# Design review: an antibody Fv against a Sphingomonadaceae cupredoxin domain-containing protein

Target sequence: MAWSRAIAHVSVAAVLFAVTGEAAGESVSGRQSRTFTIVIDKMAFGSASPDLRVGDAVVWINRDLFRHTATALDKSFDVDLEPGKSARITLTRPGVIAFVCRYHPGMKGKLQVHERR

Starting Fv: VH: DVQLQESGPSLVKPSQTLSLTCSVTGDSISGGAWSWIRKFPGNRLEYMGFVYYGDSAYYNPSLKSRISITRDTSKNQYYLDLNSVTTEDTATYYCANLSRNYWGQGTLVTVSA VL: DIVLTQSPATLSVTPGNSVSLSCRASQSIFKELHWYQQKSHESPRLLIKYASTLMSGIPSRFSGSGSGTDFTLSINSVETEDFGMYFCQQMLQPPITFGGGTKLEIK

The two are predicted to dock like this:
């Protein structure tokens, strides 16, 4: 599964300050992407926010003594973290995403990802 | 510069509690896992356990709940208590943080009548 | 518990020669194995993490290999300061366990 990045839509202003009204009439309220943290500690994944949405970031932080992964079963993400390391993913799909640690299959979790508004 | 220094008695009698202190300078013990490890005569190493962030601890089952590892973050110290010692507990005791590669110099504790 | 079996127990070598030390795990530990050196009256010194990653400040004559259950520490052209005890350690899961050690001594 390939990772997708959110692409910011950028308006281009005229070089000579000739156009002043092109940004008027924005029709859709946007919501900025948020960053959420999941801590791995004590051979367990920390709780995931129930409010995750497509476009949000999740930062995985391994505060455990052991190496862990957070590996999505649908392969949409796979982070491999030595003790004390962190990694960021961007959520690209709505739905329930189950994940495990590849070193400790009994360590399981899931993300509930809502549609982007 | 990070230093871990073990302190405590060098001689303990059977059936008593062995109590050691690890004093840490140069890093905070409020995060991470902070361990006790011992080396027996004959060069066998045993991982005894660690205390986590949030004061939770893990103990090697081989120590059968004789062990307690605690910490005092205001003093930047963590502690080992080993109850009901026998001569088989004679060892060099190390404090350590394995993920950060910190080791104390070790302290020999002899258990003898 | 994951048992680590080191062999040989003692290895006699003339400085300048090369040696290999074995560590075998009782179950797969992937690459979650570390190698330590311990000289008399010193703390253990981490040489290799994750089976093959040489720690900063460790001479390049040290190397590690293996995965799963069979691991090797190699020392090319042993120097006199290399004599001492060598331990493998698994860091896959609690309880953390060590091998019984290999004593490297002068022949």
């Amino acid at each position: 599964m390939a990772w997708s990045r959110a692409i910011a839509h950028v308006s281009v202003a005229a070089v000579l300050f000739a156009v002043t009204g092109e940004a008027a009439g924005e029709s859709v309220s946007g919501r900025q992407s948020r960053t959420f943290t999941i801590v791995i500690d004590k051979m367990a994944f920390g709780s995931a926010s129930p409010d995750l949405r497509v476009g949000d970031a999740v930062v995985w932080i391994n505060r455990d003594l052991f190496r862990h992964t957070a590996t999505a079963l649908d392969k949409s993400f796979d982070v491999d973290l030595e003790p004390g390391k962190s990694a960021r993913i961007t959520l690209t799909r709505p739905g329930v995403i189950a994940f495990v640690c590849r070193y400790h299959p009994g360590m399981k979790g899931k993300l509930q990802v809502h549609e982007r508004r | 510069d990070v230093q871990l220094q073990e302190s405590g008695p060098s001689l303990v009698k059977p059936s008593q509690t062995l109590s050691l202190t690890c004093s840490v300078t140069g890093d905070s013990i409020s995060g991470g896992a902070w361990s006790w490890i011992r080396k027996f005569p004959g060069n066998r190493l045993e991982y005894m356990g660690f205390v986590y962030y949030g004061d939770s601890a893990y103990y090697n089952p081989s120590l059968k709940s004789r062990i307690s590892i605690t910490r005092d973050t205001s003093k930047n110290q963590y502690y080992l208590d080993l109850n009901s010692v026998t001569t088989e507990d004679t060892a060099t005791y190390y404090c350590a943080n394995l993920s950060r590669n910190y080791w104390g110099q070790g302290t020999l504790v002899t258990v003898s009548a | 518990d994951i048992v680590l079996t080191q062999s040989p127990a003692t290895l006699s070598v003339t400085p300048g020669n090369s040696v290999s030390l074995s560590c075998r795990a009782s179950q797969s530990i992937f690459k979650e194995l570390h190698w330590y050196q311990q000289k008399s009256h010193e703390s253990p010194r981490l040489l290799i993490k994750y089976a093959s990653t040489l720690m900063s400040g460790i001479p390049s004559r040290f190397s590690g290999s293996g995965s799963g259950t069979d691991f090797t520490l190699s020392i090319n052209s042993v120097e006199t300061e290399d004599f001492g005890m060598y331990f493998c350690q698994q860091m896959l899961q609690p309880p953390i366990t060590f091998g019984g050690g290999t004593k490297l001594e002068i022949k």

The site lies in target loops spanning Asp41–Met43, Arg63–Arg67, Glu82–Pro83 and Arg102–His104. It mixes charged side chains with hydrophobic ones such as Leu65 and Phe66.

All structures and binding verdicts here come from computation, not experiment. Numbering is sequential along each chain; antibody residues are marked VH or VL, and unmarked residues are the target's. Each mutant is built on and compared with the reference, the best design so far.

## 1. VL M91P + Q93E

In CDR-L3, VL Met91 rests against Leu65, while VL Gln93 grazes Phe66. Predicted affinity falls. The Fv shifts, and the proline loses Leu65, a probable cost that new VH contacts with Arg63 and Leu65 do not repay. The glutamate touches the target only lightly.

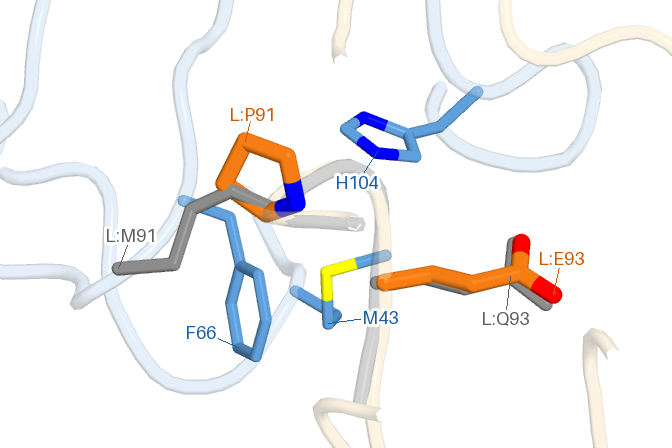
VL M91P + Q93E near Met43, Phe66 and His104, with old side chains gray, new ones orange and target residues blue. Only one of the repeated predictions is pictured each time, with dashes for its possible hydrogen bonds; the description keeps to bonds found in a majority of the models.

## 2. VL Q93G

This change removes the VL Gln93 side chain, which only brushes Phe66. Predicted affinity holds level. Glycine keeps a similarly faint contact, so the side chain seems to contribute little.

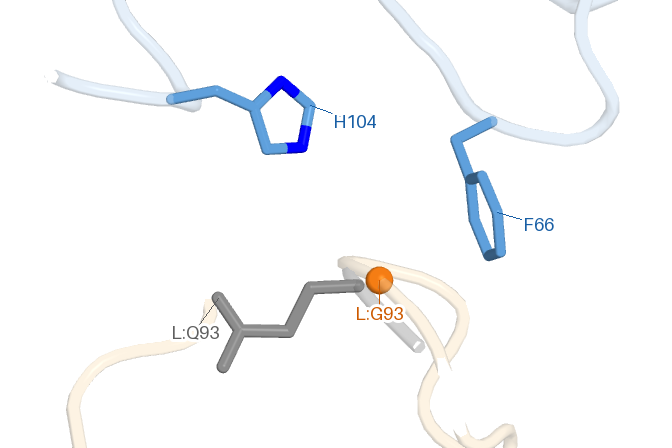
VL Q93G beside Phe66 and His104.

## 3. VL M91S + L92M

VL Met91 covers Leu65, and VL Leu92 makes a backbone hydrogen bond to His104. By the model, this mutant is less likely to bind. The pose moves; VL Met92 keeps the bond and leans on His104, but serine scarcely reaches Leu65. As with proline, lost hydrophobic contact at VL 91 is a plausible cause.

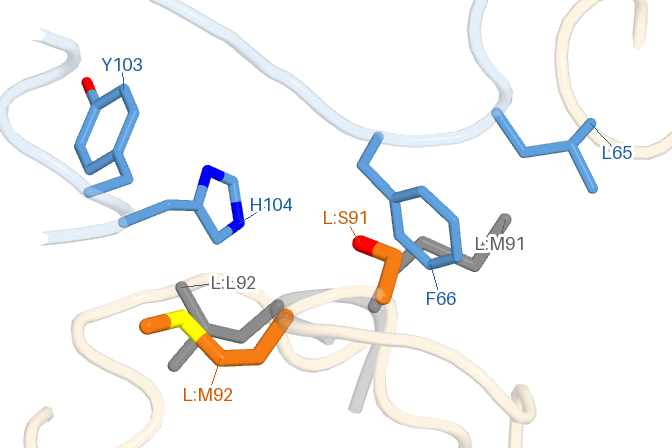
VL M91S + L92M with Leu65, Phe66, Tyr103 and His104.

## 4. VH Y52Q + VL Y50F

VH Tyr52 in CDR-H2 skims Asp41 and Lys42; VL Tyr50 in CDR-L2 lies against Arg67 and Glu82. Predicted affinity is about the same. The glutamine hydrogen-bonds to Asp41, and the phenylalanine keeps both tyrosine contacts, suggesting that the ring matters more than its hydroxyl.

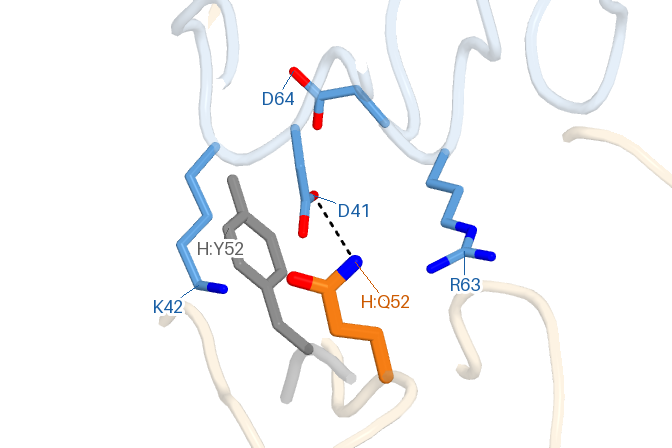
VH Y52Q near Asp41, Lys42, Arg63 and Asp64.

## 5. VH Y52F + VL Y50M

The same tyrosines change: VH Tyr52 at the edge of Asp41 and Lys42, and VL Tyr50 against Arg67 and Glu82. Predicted affinity drops. In a shifted pose, VH Phe52 just reaches Arg63, VL Met50 only grazes Arg67, and framework VL Lys49 loses its salt bridge to Glu82. Flexible methionine may be a poor substitute for a flat ring.

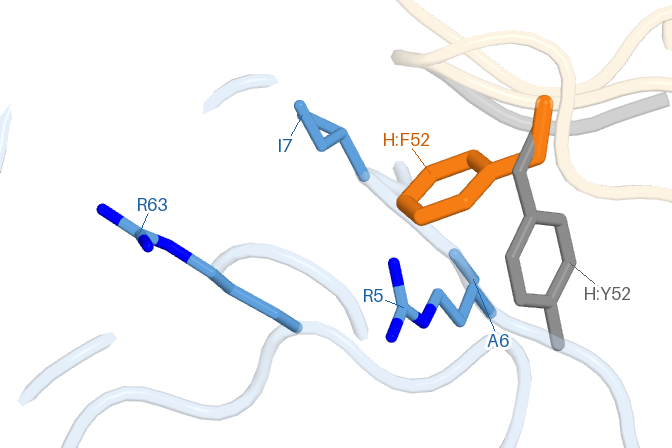
VH Y52F with Arg5, Ala6, Ile7 and Arg63.

## 6. VH A33F + S56E

VH Ala33 in CDR-H1 contacts Leu65, and VH Ser56 in CDR-H2 is barely within reach of Lys42. Predicted affinity rises, and this mutant becomes the reference. The phenylalanine spreads across Arg63, Asp64, Leu65 and Pro83, while the glutamate forms a salt bridge with Lys42. Either or both could explain the gain, which survives a shift that breaks the VL Lys49–Glu82 bridge.

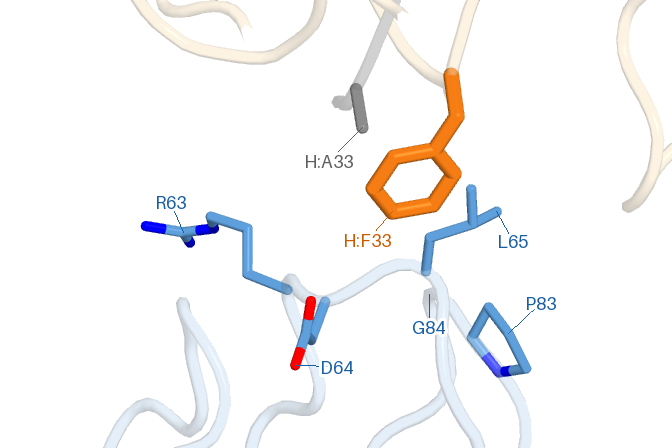
VH A33F among Arg63, Asp64, Leu65 and Pro83.

## 7. VH F33L

VH Phe33 spans Arg63 to Leu65 and reaches Pro83. With leucine there, the model finds binding about equally likely. Leucine retains Asp64 and Leu65, and the altered pose restores the VL Lys49 bridge while losing VH Tyr52's hydrogen bond to Asp41. An aromatic ring appears optional here.

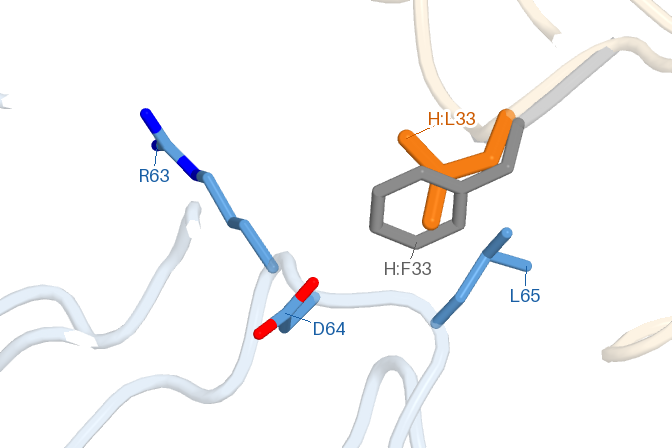
VH F33L against Arg63, Asp64 and Leu65.

## 8. VL Q93L + I96M

VL Gln93 lightly touches Met43, Phe66 and His104, while VL Ile96 sits against Leu65 and Phe66. Predicted affinity is essentially unchanged. Both replacements repeat the old contacts, and gains and losses elsewhere seem to cancel.

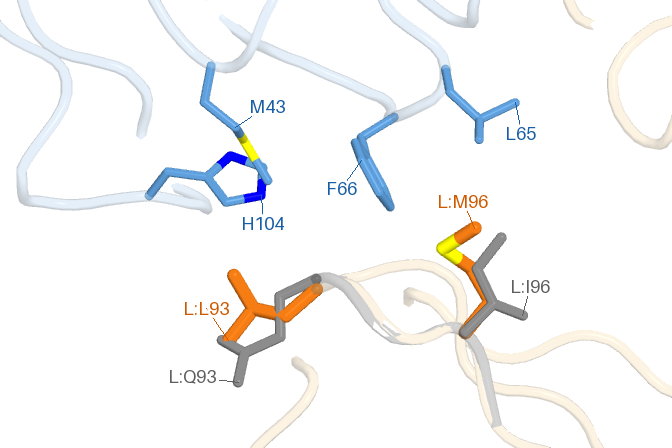
VL Q93L + I96M with Met43, Leu65, Phe66 and His104.

## 9. VL F30V

VL Phe30 in CDR-L1 lies against Tyr103. The valine mutant is more likely to bind, by the model, and takes over as the reference. Valine still meets Tyr103, now joined by VL Glu32 and VL Leu92, and the VL Lys49 bridge returns, although some packing against Met43, Phe66 and Arg67 goes. The smaller side chain may let its neighbors settle closer to Tyr103.

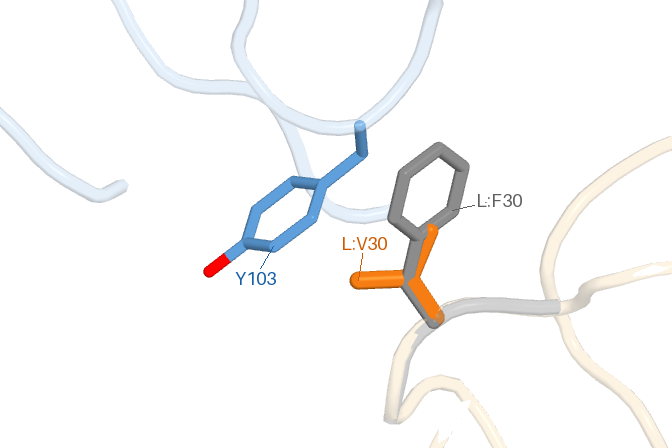
VL F30V next to Tyr103.

## 10. VH Y52F + Y53Q

VH Tyr52 now hydrogen-bonds to Asp41, and both it and VH Tyr53 rest against Arg63. The model makes binding less likely. Phenylalanine cannot form that bond and only brushes Arg63, glutamine finds no lasting partner, and VH Phe33 loses Pro83. CDR-H2's loosened hold probably explains the result.

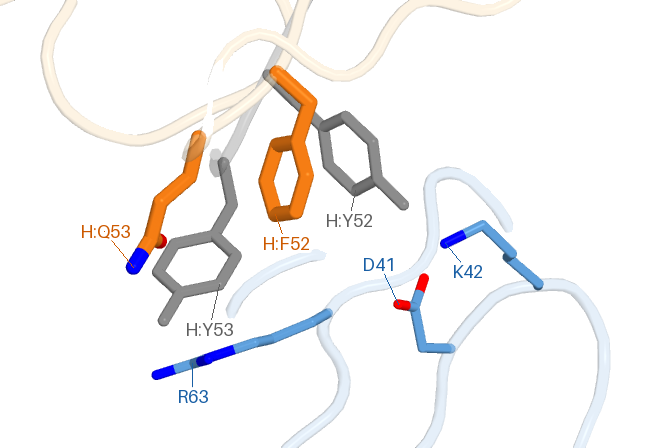
VH Y52F + Y53Q near Asp41, Lys42 and Arg63.

## 11. VH E56P + VL Y50F

VH Glu56 pairs with Lys42, though close to the like-charged Asp41; VL Tyr50 contacts Arg67 and Glu82. Predicted affinity falls. Proline makes no stable contact, and VH Asp55 takes over Lys42 as the pose moves. The phenylalanine again preserves its contacts, so suspicion rests on the proline, which removes a charge and constrains the loop.

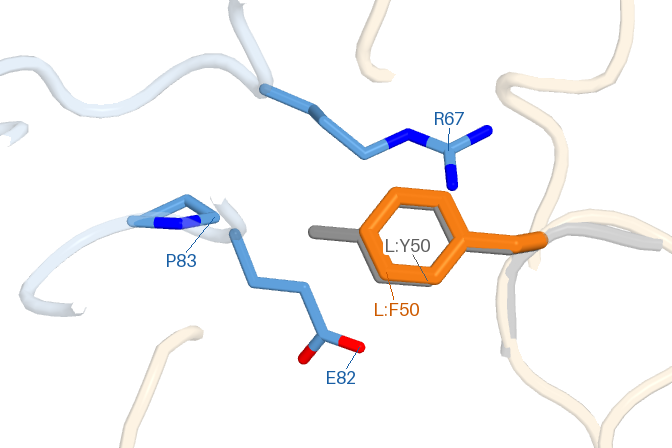
VL Y50F with Arg67, Glu82 and Pro83.

## 12. VL Q93G

VL Gln93 still only grazes Phe66 in the current reference. Predicted affinity stays about where it was. Glycine's contact is equally faint, again suggesting a dispensable side chain.

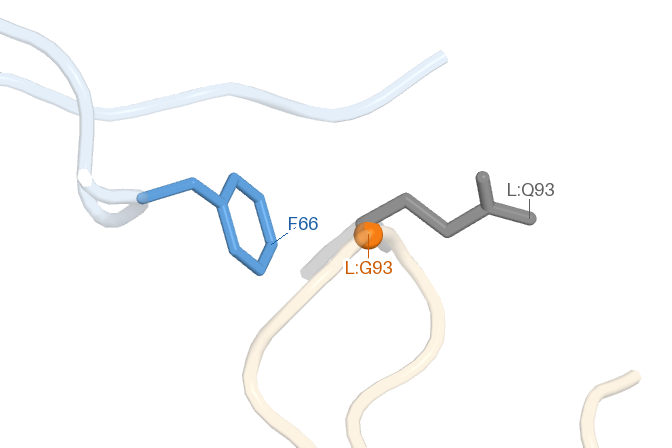
VL Q93G near Phe66.

## 13. VH F33A + VL L92F

VH Phe33 covers Arg63 to Leu65 and Pro83; VL Leu92 touches Tyr103 and holds His104 through packing and a backbone hydrogen bond. This mutant is less likely to bind, by the model. After a shift, alanine hardly meets Leu65, while VL Phe92 keeps His104 but loses Tyr103. Lost bulk at VH 33 is a likely contributor, though the pair leaves this unproven.

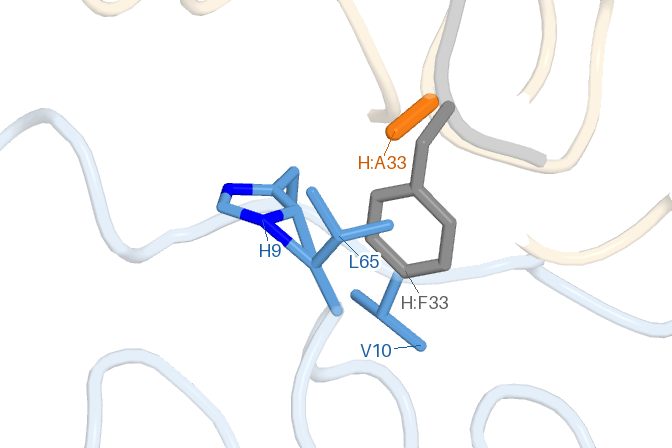
VH F33A with His9, Val10 and Leu65.

## 14. VH S99N + VL K31D

VH Ser99 in CDR-H3 contacts Pro83, and VL Lys31 skims Arg67. Predicted affinity declines. Asparagine keeps Pro83, and aspartate forms no salt bridge with Arg67. The shifted pose gives up the VL Lys49 bridge and VL Tyr50's packing against Arg67 but gains other contacts, leaving no clear cause.

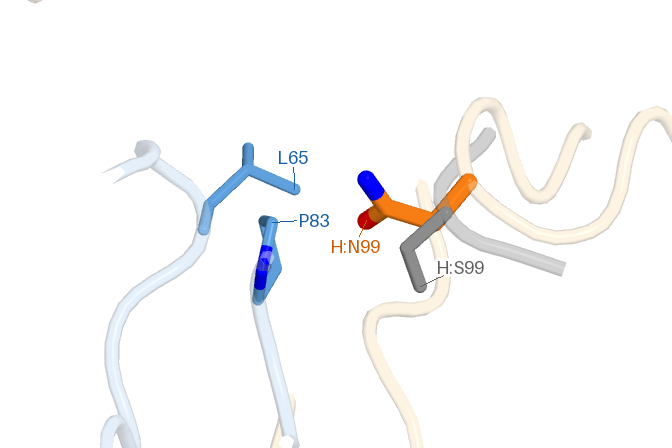
VH S99N beside Leu65 and Pro83.

## 15. VH Y52R + VL P94L

VH Tyr52 hydrogen-bonds to Asp41 and lies along Arg63; VL Pro94 rests on Phe66. Predicted affinity rises, making this the new reference. Arginine forms a salt bridge with Asp41 and hydrogen-bonds to the Arg63 backbone. Leucine keeps Phe66, which VL Met91 also reaches in the adjusted pose, while VH Phe33 releases Arg63 and Pro83. Charge pairing is a plausible reason, but neither change is tested alone.

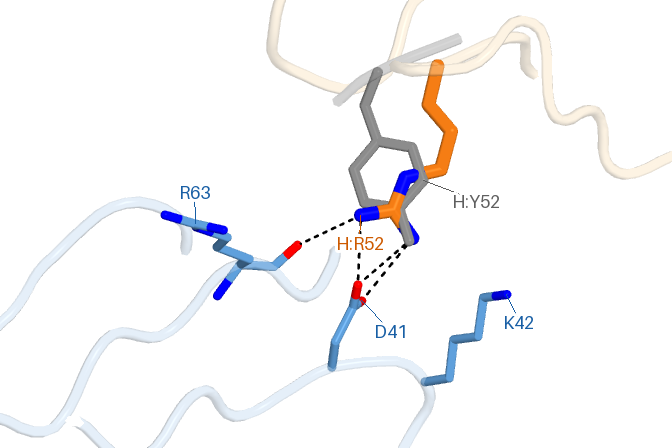
VH Y52R with Asp41, Lys42 and Arg63.

## The resulting design

The best design carries VH A33F + Y52R + S56E and VL F30V + P94L. Its predicted affinity is far above the starting Fv's, and the modelled interface is confident.

Final Fv: VH: DVQLQESGPSLVKPSQTLSLTCSVTGDSISGGFWSWIRKFPGNRLEYMGFVRYGDEAYYNPSLKSRISITRDTSKNQYYLDLNSVTTEDTATYYCANLSRNYWGQGTLVTVSA VL: DIVLTQSPATLSVTPGNSVSLSCRASQSIVKELHWYQQKSHESPRLLIKYASTLMSGIPSRFSGSGSGTDFTLSINSVETEDFGMYFCQQMLQLPITFGGGTKLEIK

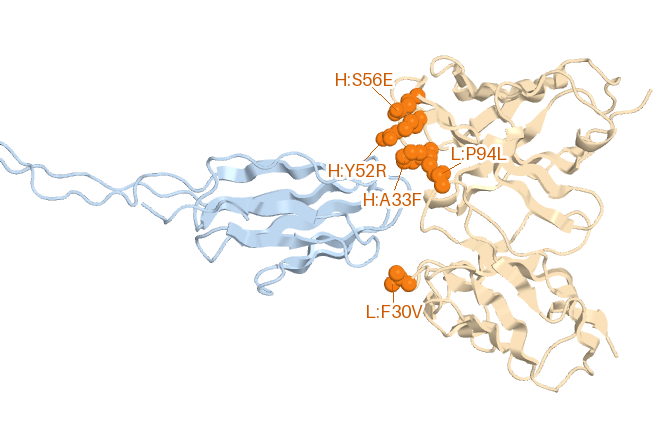
The final complex, with the target pale blue, the Fv pale orange and side chains that differ from the start as orange spheres.

## What this target wants

The predictions favor hydrophobic cover for Leu65 and Phe66: phenylalanine or leucine at VH 33, supported by VH Phe50 and VL Met91, Leu94 and Ile96. Around that core they favor complementary charges, with VH Arg52 facing Asp41, VH Glu56 facing Lys42, VL Glu32 facing Arg67 and VL Lys49 facing Glu82.

An aromatic ring suits VL 50, and valine is preferred to phenylalanine at VL 30, beside Tyr103. VL Leu92 holds His104, VH Ser99 meets Pro83, and VL 93 tolerates very different side chains.

The changes to be wary of, all seen only in pairs, are shrinking VH 33 or VL 91, phenylalanine at VH 52, proline at VH 56 and removing the ring at VL 50.